# Antibody variants against the FAD-binding domain of human NADH-cytochrome b5 reductase-like protein

A loop lysine, contacted by both antibody chains, marks the centre of this site on the FR-type FAD-binding domain of human NADH-cytochrome b5 reductase-like protein. All structures and effects described here come from comparing computed models, and none is measured.

Target sequence: ETFVAFCIIAMDRLTKDTYRVRFALPGNSQLGLRPGQHLILRGIVDDLEIQRAYTPISPANAEGYFEVLIKCYQMGLMSRYVESWRVGDTAFWRGPFGDFFYK

Starting antibody Fv: VH: EVQLVESGGGLVQPGGSLRLSCAASGFTISDYYFNWVRQAPGKGLEWVGQIFSTDARETTHYAESVKGRFTISRDDSKNSLYLQMNSLKTEDTAVYYCARYEITIDENRLYWGQGTTVTVSS VL: DIVMTQTPLSLSVTPGQPASISCKSSQSLLDYMGEILLNWVLQKPGQSPQRLIYENKNLDSGVPDRFSGSGSGTDFTLKISRVEAEDVGVYYCMQDQLKDTFGQGTKLEIK

Backbone model:
């Protein structure tokens, strides 16, 4: 499985440690996740690769986007990566995990 | 030992300006979130504003009562936070505290300084 | 902004008796990860504030277990099962989702 870059189109801090982040999907495409599935975010901080699973909060049939909630802790590596994000940046995600439902 | 020491309080006339400092020791301020909280004489606690960590781009938020008049900043080389107060009003008379949030995967802590007194009076 | 309303504003208690303080928020304090972002803060006479309880029910370090927090949605309660002389001071509820806001405070005194 390969990582795919998605552009950040909105990013809002909801609480002291939680962001809501919206990513663009090509055209009017849909993410199509089934219950129990998740995506894997890849981050690189100080040349260290880290991966973490997130389940989108957006509807599976949402067209053109998906959204995730990301909790950021002080001094966390993935948190430092996420805190560096701005609208217009891209982040690398890879395919659904959980039950083995591909397509 | 973690310590927060506020200073710079004093007597100032309405319409004046004053800059408060919060000097930190025992830790590096760049990693942490900070609040300013005030307490008018005989009154309750009132949140003034906050500044986030360097990784969170030092984002600030303010209470509506001070927005546009107060500015929170940090100087990591001096390990200090500042509250710049402009256009002071008599209702800004209070003891001002700085406080540190620590919210990590394992810890949720809130540390307070000792406070510095601001009096806005003719 | 989220408004926090405490009752009562003043409380006089015989030593050894229980005490209860109510706090209401203008909107839910449940965060998006399922935690209730409600704190209880005590300011003893002549001292800086200190937090007693965070996330509604968690005792801060060094806080006696005679203190407890409960509630959900918009209604929260601090209970002291057996009030002691050292408990004198002003108690505040505080929400800390993004911006912090405090209740008016409840002054606890010993009769």
């Amino acid at each position: 499985e390969t990582f795919v870059a998605f552009c950040i189109i909105a990013m809002d801090r909801l609480t002291k440690d939680t962001y809501r982040v919206r990513f663009a999907l090509p055209g009017n495409s849909q993410l199509g996740l089934r219950p129990g599935q998740h995506l894997i975010l890849r981050g690189i901080v100080d040349d260290l690769e880290i991966q973490r699973a997130y389940t989108p909060i957006s509807p599976a049939n949402a067209e053109g986007y998906f959204e995730v909630l990301i909790k950021c802790y002080q001094m966390g590596l993935m948190s430092r990566y996420v805190e560096s994000w701005r609208v217009g940046d891209t982040a690398f995600w890879r395919g659904p995990f959980g039950d083995f439902f591909y397509k | 030992e973690v310590q927060l020491v506020e200073s710079g309080g004093g007597l100032v006339q309405p319409g004046g300006s004053l800059r408060l400092s919060c000097a930190a020791s025992g830790f590096t301020i760049s990693d942490y979130y900070f609040n300013w909280v005030r307490q008018a004489p005989g009154k309750g606690l009132e949140w003034v504003g906050q500044i986030f960590s360097t990784d969170a781009r030092e984002t600030t938020h303010y209470a509506e009562s001070v927005k546009g008049r107060f500015t929170i900043s940090r100087d990591d080389s001096k390990n200090s936070l500042y509250l710049q107060m402009n256009s002071l009003k008599t209702e800004d008379t209070a003891v001002y505290y700085c406080a540190r949030y620590e919210i990590t995967i394992d810890e949720n802590r809130l540390y307070w300084g000792q406070g510095t007194t601001v009096t806005v009076s003719s | 902004d989220i408004v926090m309303t405490q009752t009562p504003l003043s409380l006089s208690v015989t030593p050894g008796q229980p005490a209860s303080i109510s706090c209401k928020s203008s909107q839910s304090l449940l965060d998006y990860m399922g935690e209730i972002l409600l704190n209880w803060v005590l300011q003893k006479p002549g001292q800086s504030p200190q937090r007693l309880i965070y996330e509604n029910k968690n005792l801060d370090s060094g806080v006696p277990d005679r203190f407890s927090g409960s509630g959900s949605g918009t209604d929260f309660t601090l209970k002291i099962s057996r009030v002691e002389a050292e408990d004198v001071g002003v108690y505040y509820c505080m929400q800390d989702q993004l911006k912090d806001t405090f209740g008016q405070g409840t002054k606890l005194e010993i009769k």

Numbering is sequential along each chain. In the starting design this lysine, target Lys16, lies against heavy-chain Tyr33, Phe52, Tyr101 and Ile103, hydrogen-bonds to heavy-chain Gln50 and forms a salt bridge with light-chain Asp100. The heavy chain also reaches target Tyr73, Gln74, Met75 and a helix bearing Arg80, while CDR-L1 meets target Leu69 and Lys71. This design is the first running best.

Round 1. Our model estimates that heavy-chain Ala56Pro + light-chain Gln97Met leaves binding essentially unchanged. The pose shifts, bringing the CDR-H2 proline against target Met11 and Tyr19, while heavy-chain Arg57 leaves target Ser84. In CDR-L3, the methionine adds contact with target Thr15 and keeps the glutamine's backbone hydrogen bond to Lys16. Gains and losses appear to cancel, and neither mutation is kept.

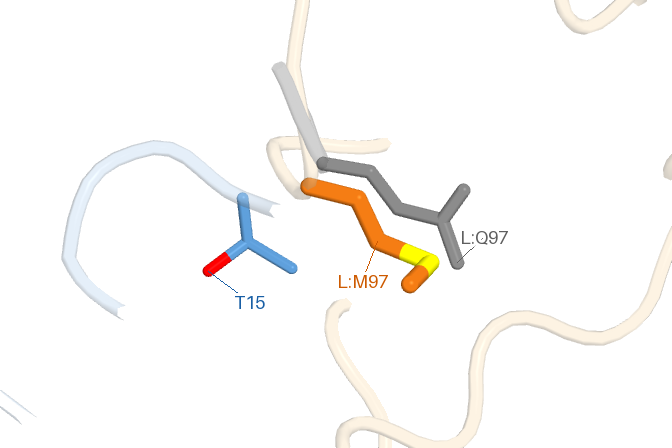
Light-chain Gln97Met beside target Thr15, with the old side chain in gray, the new one in orange and the target in blue. Each close-up shows one of several predicted models, with close polar atoms joined by dashes; the text counts only contacts that most of the models share.

Round 2. Relative to the running best, heavy-chain Ala56His + Glu102Leu probably binds worse in the model. Where the alanine only grazes the target, the histidine rests on Glu83 and hydrogen-bonds to the Cys72 backbone. The CDR-H3 leucine gains contact with target Met75. However, heavy-chain Arg57 trades target Ser84 and Arg86 for the Glu83 backbone, so the bulkier histidine may be displacing its neighbour.

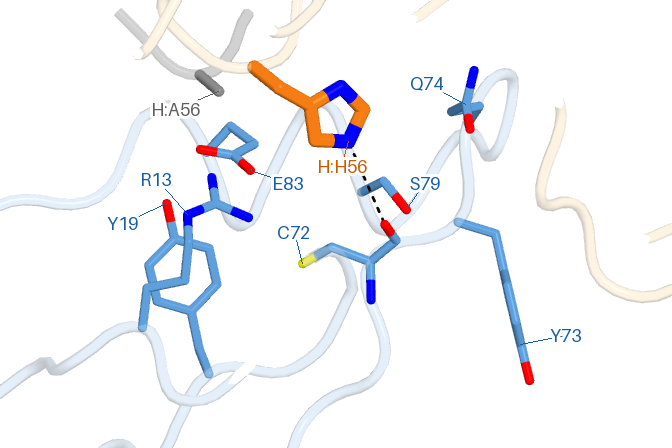
Heavy-chain Ala56His among target residues including Arg13, Cys72 and Glu83.

Round 3. With heavy-chain Asp55Ser + Ala56Pro, predicted binding comes out weaker than for the running best. The aspartate's contact with target Arg80 gives way to a backbone hydrogen bond to Arg86, which the proline hardly reaches. Heavy-chain Asp31 and Tyr32 both leave target Met75, turning to Arg80 and Gln74 respectively. Altering CDR-H2 thus seems to unsettle CDR-H1 as well.

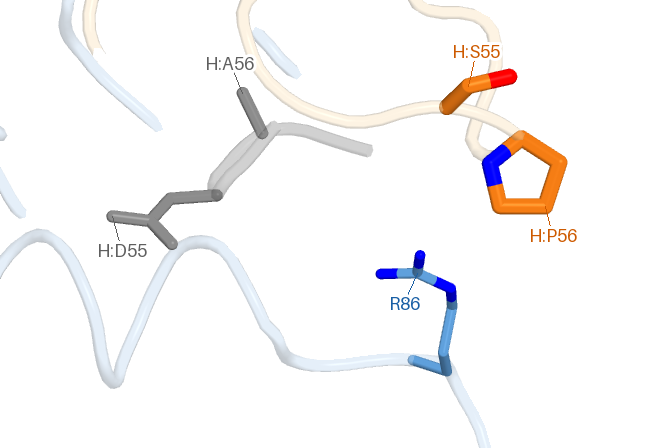
Heavy-chain Asp55Ser + Ala56Pro near target Arg86, with the old binder laid onto the new pose.

Round 4. Against the target, the heavy-chain Ile105Glu variant is predicted to perform better than the running best. This CDR-H3 position lies against target Tyr73 as either isoleucine or glutamate, and the only other change is a lost salt bridge between light-chain Glu35 and target Lys71. The contacts do not explain the gain. The mutation is carried forward.

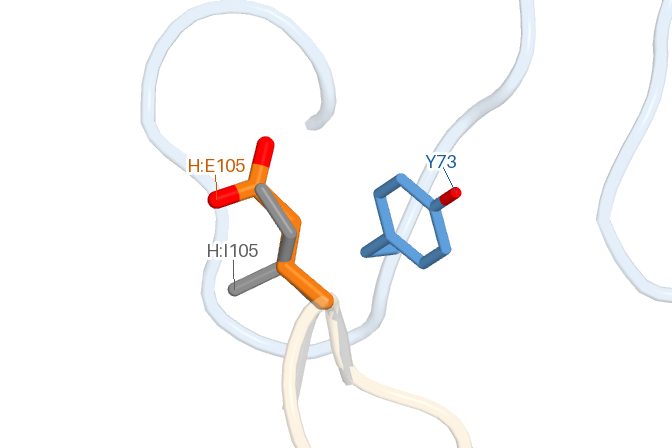
Heavy-chain Ile105Glu beside target Tyr73.

Round 5. Our model estimates that light-chain Met33Gln makes little difference to binding. The CDR-L1 methionine covers target Leu69 and Lys71, whereas the more polar glutamine only brushes Lys71. In possible compensation, heavy-chain Arg57 gains a hydrogen bond to the target Trp85 backbone, and light-chain Asp31 no longer sits near the like charge of target Asp17. Methionine stays.

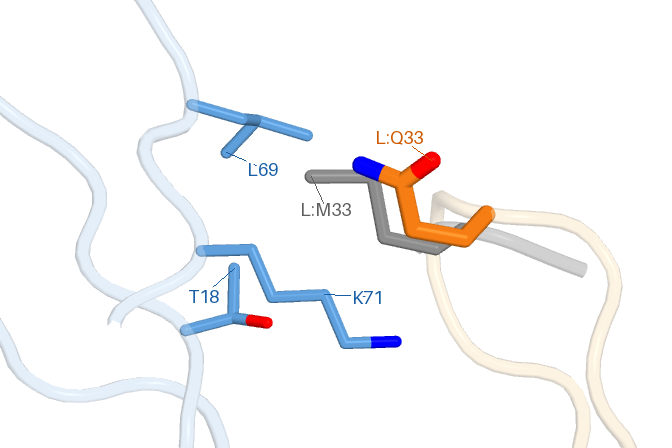
Light-chain Met33Gln with target Thr18, Leu69 and Lys71.

Round 6. Relative to the running best, heavy-chain Tyr33Leu + light-chain Met33Phe is expected to bind better. The CDR-H1 leucine still flanks target Lys16, though it gives up the tyrosine's hydrogen bond to that residue's backbone and its contact with Gln74. The phenylalanine retains target Leu69 and Lys71 and extends to Thr18. A broad ring plausibly suits the nonpolar parts of these side chains, but neither mutation is tested alone. Both are carried forward.

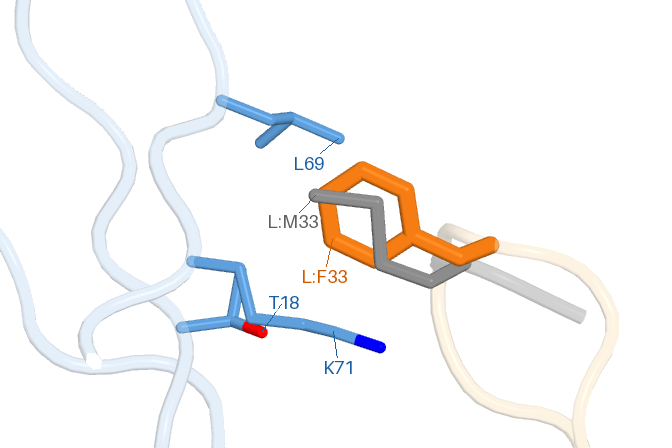
Light-chain Met33Phe with target Thr18, Leu69 and Lys71.

Round 7. With heavy-chain Glu102Gln + light-chain Phe33Glu, computed binding comes out about equal to the running best. Heavy-chain residue 102 scarcely meets target Gln74 in either form. The new glutamate loses the ring's contacts with target Thr18 and Leu69 but forms a salt bridge with Lys71, as does light-chain Asp31. Charge pairing may make up for lost packing here. The running best is unchanged.

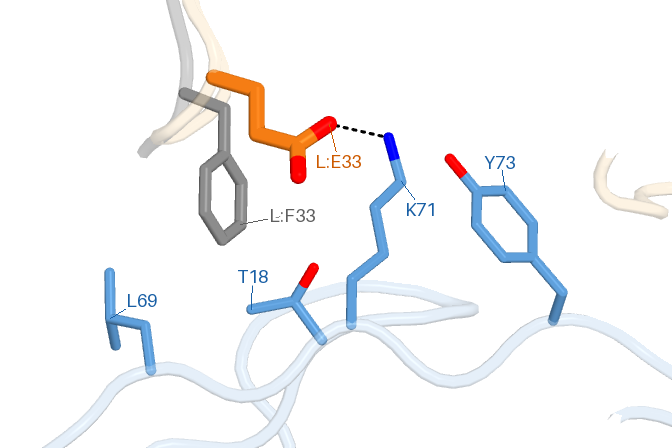
Light-chain Phe33Glu with target Thr18, Leu69, Lys71 and Tyr73.

Round 8. Against the target, the heavy-chain Phe52Thr + Asp55Ser variant is predicted to perform far worse than the running best. The pair removes a ring lying against target Arg13 and Lys16 and an acid forming a salt bridge with Arg80. Short, neutral side chains presumably replace neither interaction, although the variant cannot be placed reliably enough to read its contacts.

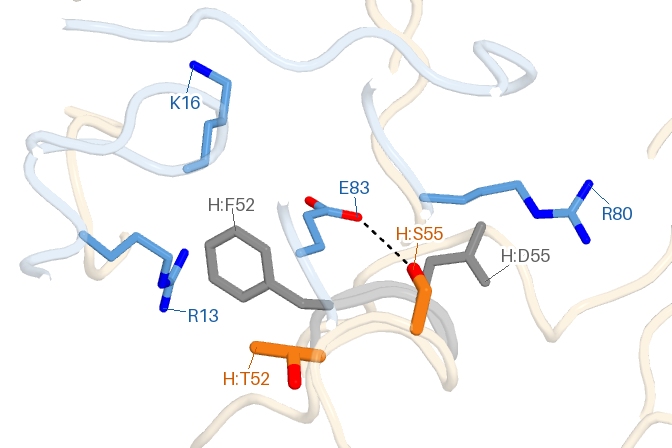
Heavy-chain Phe52Thr + Asp55Ser with target Arg13, Lys16, Arg80 and Glu83.

Round 9. Our model estimates that heavy-chain Ala56Lys + light-chain Gln97Leu greatly diminishes binding. The leucine preserves the backbone hydrogen bond to target Lys16. The new lysine pairs with target Glu83 but also brings positive charge close to Arg13. Meanwhile, heavy-chain Gln50 loses its hydrogen bond to target Lys16, and heavy-chain Tyr32 and Asp55 lose packing against Met75 and Arg80. A long cation may fit poorly here, though the leucine could share responsibility.

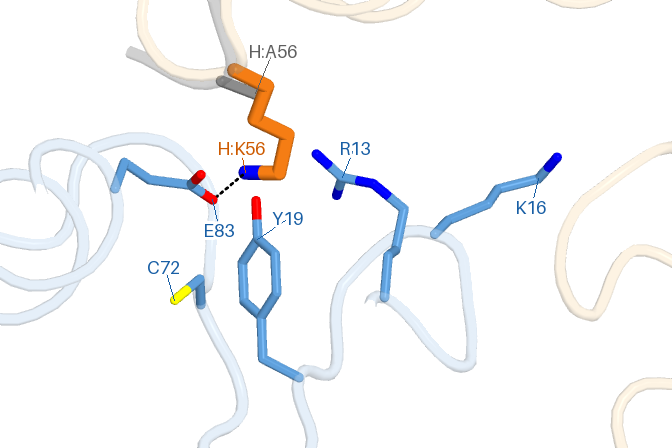
Heavy-chain Ala56Lys among target residues including Arg13, Lys16 and Glu83.

Round 10. Relative to the running best, heavy-chain Phe52Gln + Ile103Tyr is expected to bind far worse. Both original side chains flank target Lys16, and the isoleucine's backbone also hydrogen-bonds to target Gln74. The model finds no dependable arrangement for this variant, so it is only an inference that a polar amide and a bulky ring disrupt the lysine's surroundings.

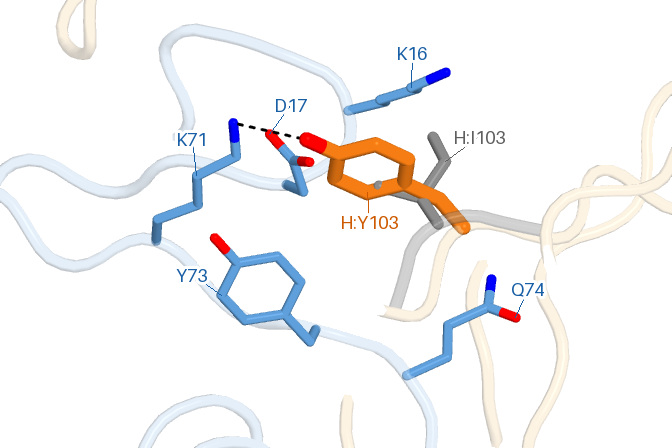
Heavy-chain Ile103Tyr among target residues including Lys16, Tyr73 and Gln74.

Round 11. With light-chain Leu37Tyr + Lys99Thr, predicted binding comes out slightly stronger than for the running best. The CDR-L1 leucine only skims target Thr15, whereas the tyrosine rests on it and hydrogen-bonds to both Thr15 and Asp17. In CDR-L3, the lysine has no stable partner and the threonine just reaches target Lys16. The tyrosine's hydroxyl seems well suited to this polar patch, although its effect is not isolated and nearby light-chain contacts with target Leu14 and Thr18 are lost. Both mutations are carried forward.

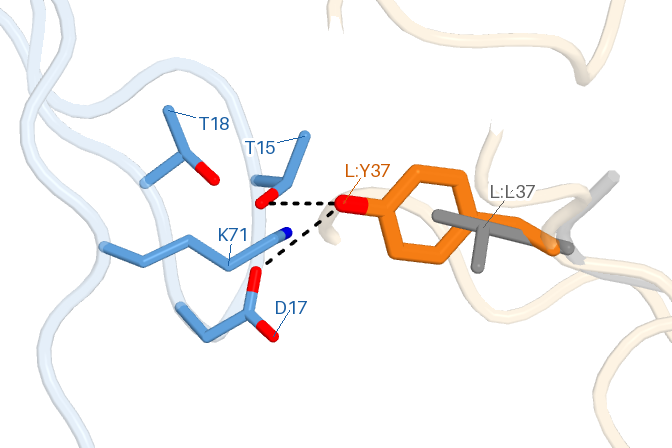
Light-chain Leu37Tyr with target Thr15, Asp17, Thr18 and Lys71.

Round 12. Against the target, the modelled heavy-chain Gln50Glu variant performs on par with the running best. The CDR-H2 hydrogen bond to target Lys16 becomes a salt bridge. That lysine already pairs with light-chain Asp100, so a second acid may gain little beyond the cost of shedding its water. Glutamine stays.

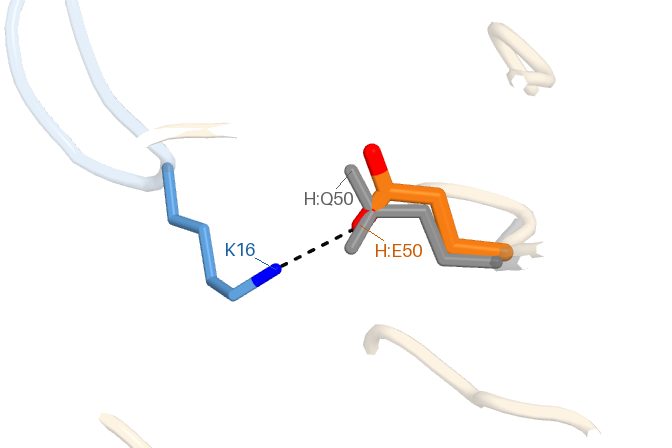
Heavy-chain Gln50Glu beside target Lys16.

Round 13. Our model estimates that heavy-chain Phe52Gly + Asp55Pro sharply diminishes binding. Glycine keeps none of the ring's contacts with target Arg13 and Lys16, and the proline meets Glu83 in place of the aspartate's salt bridge to Arg80. Heavy-chain Gln50 also loses its hydrogen bond to Lys16. Heavy-chain Asp31 takes over the pairing with Arg80, apparently without making up the loss.

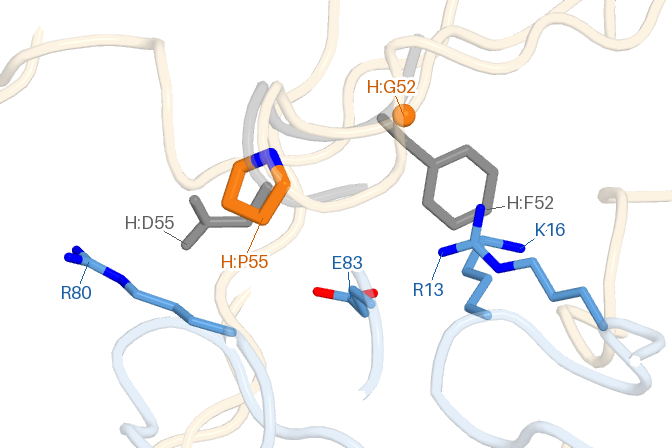
Heavy-chain Phe52Gly + Asp55Pro with target Arg13, Lys16, Arg80 and Glu83.

Round 14. Relative to the running best, light-chain Glu35Asp is expected to bind about the same. The shorter CDR-L1 acid keeps the salt bridge to target Lys71 but no longer lies along that side chain. It escapes the like charge of target Asp17, yet light-chain Asp31 now approaches that residue, so the repulsion may simply move. The mutation is not kept.

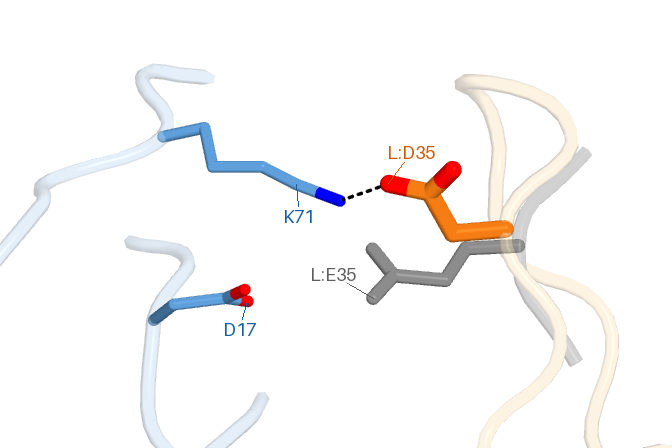
Light-chain Glu35Asp with target Asp17 and Lys71.

Round 15. With heavy-chain Asp31Gly + Phe52Asn, computed binding comes out weaker than for the running best. The glycine retains little of the aspartate's contact with target Met75, and the asparagine leaves Lys16 and only grazes Arg13. The hydrogen bond from heavy-chain Gln50 to Lys16 and the salt bridge from heavy-chain Asp55 to Arg80 also disappear, suggesting that lost packing loosens nearby polar contacts.

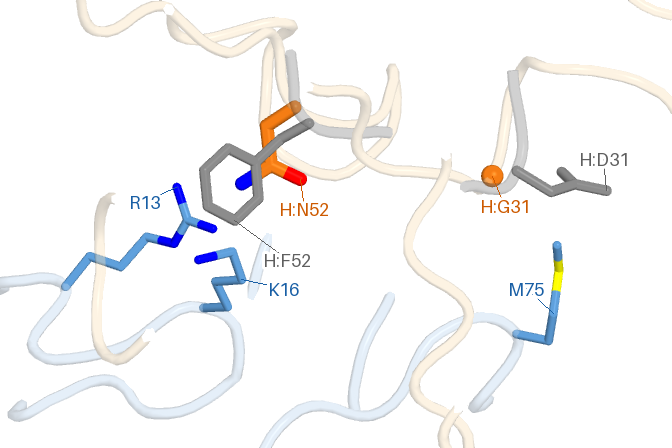
Heavy-chain Asp31Gly + Phe52Asn with target Arg13, Lys16 and Met75.

Round 16. Against the target, the heavy-chain Phe52Trp variant is predicted to perform worse than the running best. Tryptophan still lies against target Arg13 and Lys16, but heavy-chain Gln50 loses its hydrogen bond to the lysine, and heavy-chain Asp31 and Tyr32 move from target Met75 to Gln74. The larger ring seems to displace its neighbours, implying that size matters here as well as aromatic character.

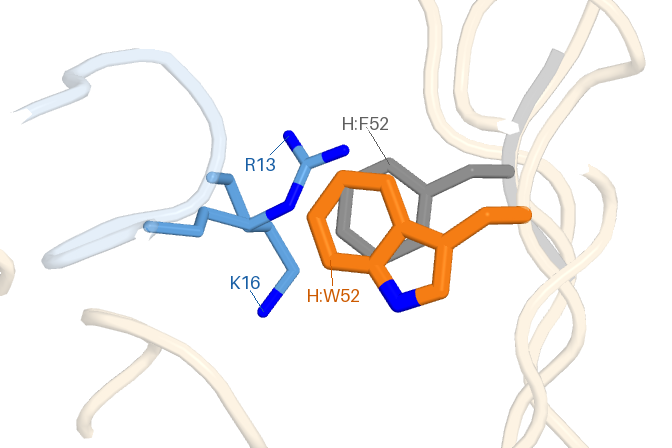
Heavy-chain Phe52Trp with target Arg13 and Lys16.

The best design overall is that of round 11, combining heavy-chain Tyr33Leu + Ile105Glu with light-chain Met33Phe + Leu37Tyr + Lys99Thr. It is predicted to bind far better than the starting design, and its interface is modelled with confidence.

Final antibody Fv: VH: EVQLVESGGGLVQPGGSLRLSCAASGFTISDYLFNWVRQAPGKGLEWVGQIFSTDARETTHYAESVKGRFTISRDDSKNSLYLQMNSLKTEDTAVYYCARYEITEDENRLYWGQGTTVTVSS VL: DIVMTQTPLSLSVTPGQPASISCKSSQSLLDYFGEIYLNWVLQKPGQSPQRLIYENKNLDSGVPDRFSGSGSGTDFTLKISRVEAEDVGVYYCMQDQLTDTFGQGTKLEIK

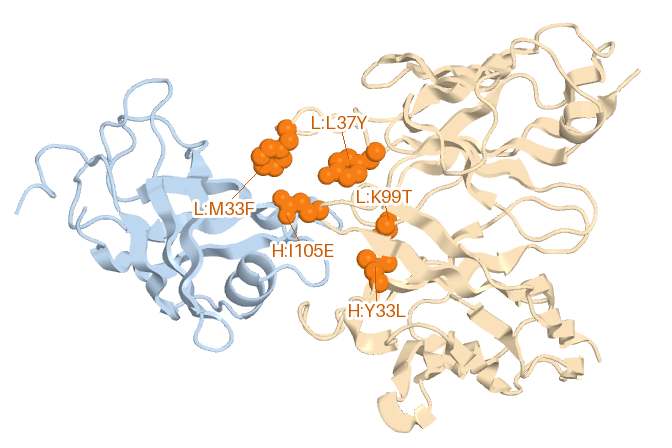
The whole final complex, with the target in pale blue, the binder in pale orange and side chains that differ from the start as orange spheres.

The predictions favor a binder that surrounds target Lys16 with nonpolar or aromatic side chains at heavy-chain positions 33, 52 and 101. Its polar partners are light-chain Asp100, the CDR-L3 backbone, and glutamine or glutamate at heavy-chain position 50. Phenylalanine is preferred at heavy-chain position 52: every variant replacing it fares worse, although only tryptophan is tested alone.

Around this centre, the favored heavy chain offers Asp55 to target Arg80, CDR-H1 packing to Met75, CDR-H3 backbone hydrogen bonds to Gln74, and glutamate rather than isoleucine at position 105 to Tyr73. The favored light chain places Tyr37 by target Thr15 and Asp17, acids near Lys71, and Phe33 over Leu69 and Lys71, where glutamate also appears tolerable. The predictions argue against variants that remove heavy-chain Asp55, put histidine or lysine at heavy-chain position 56, or break the bond between heavy-chain position 50 and Lys16, though the first two cautions rest on paired mutations.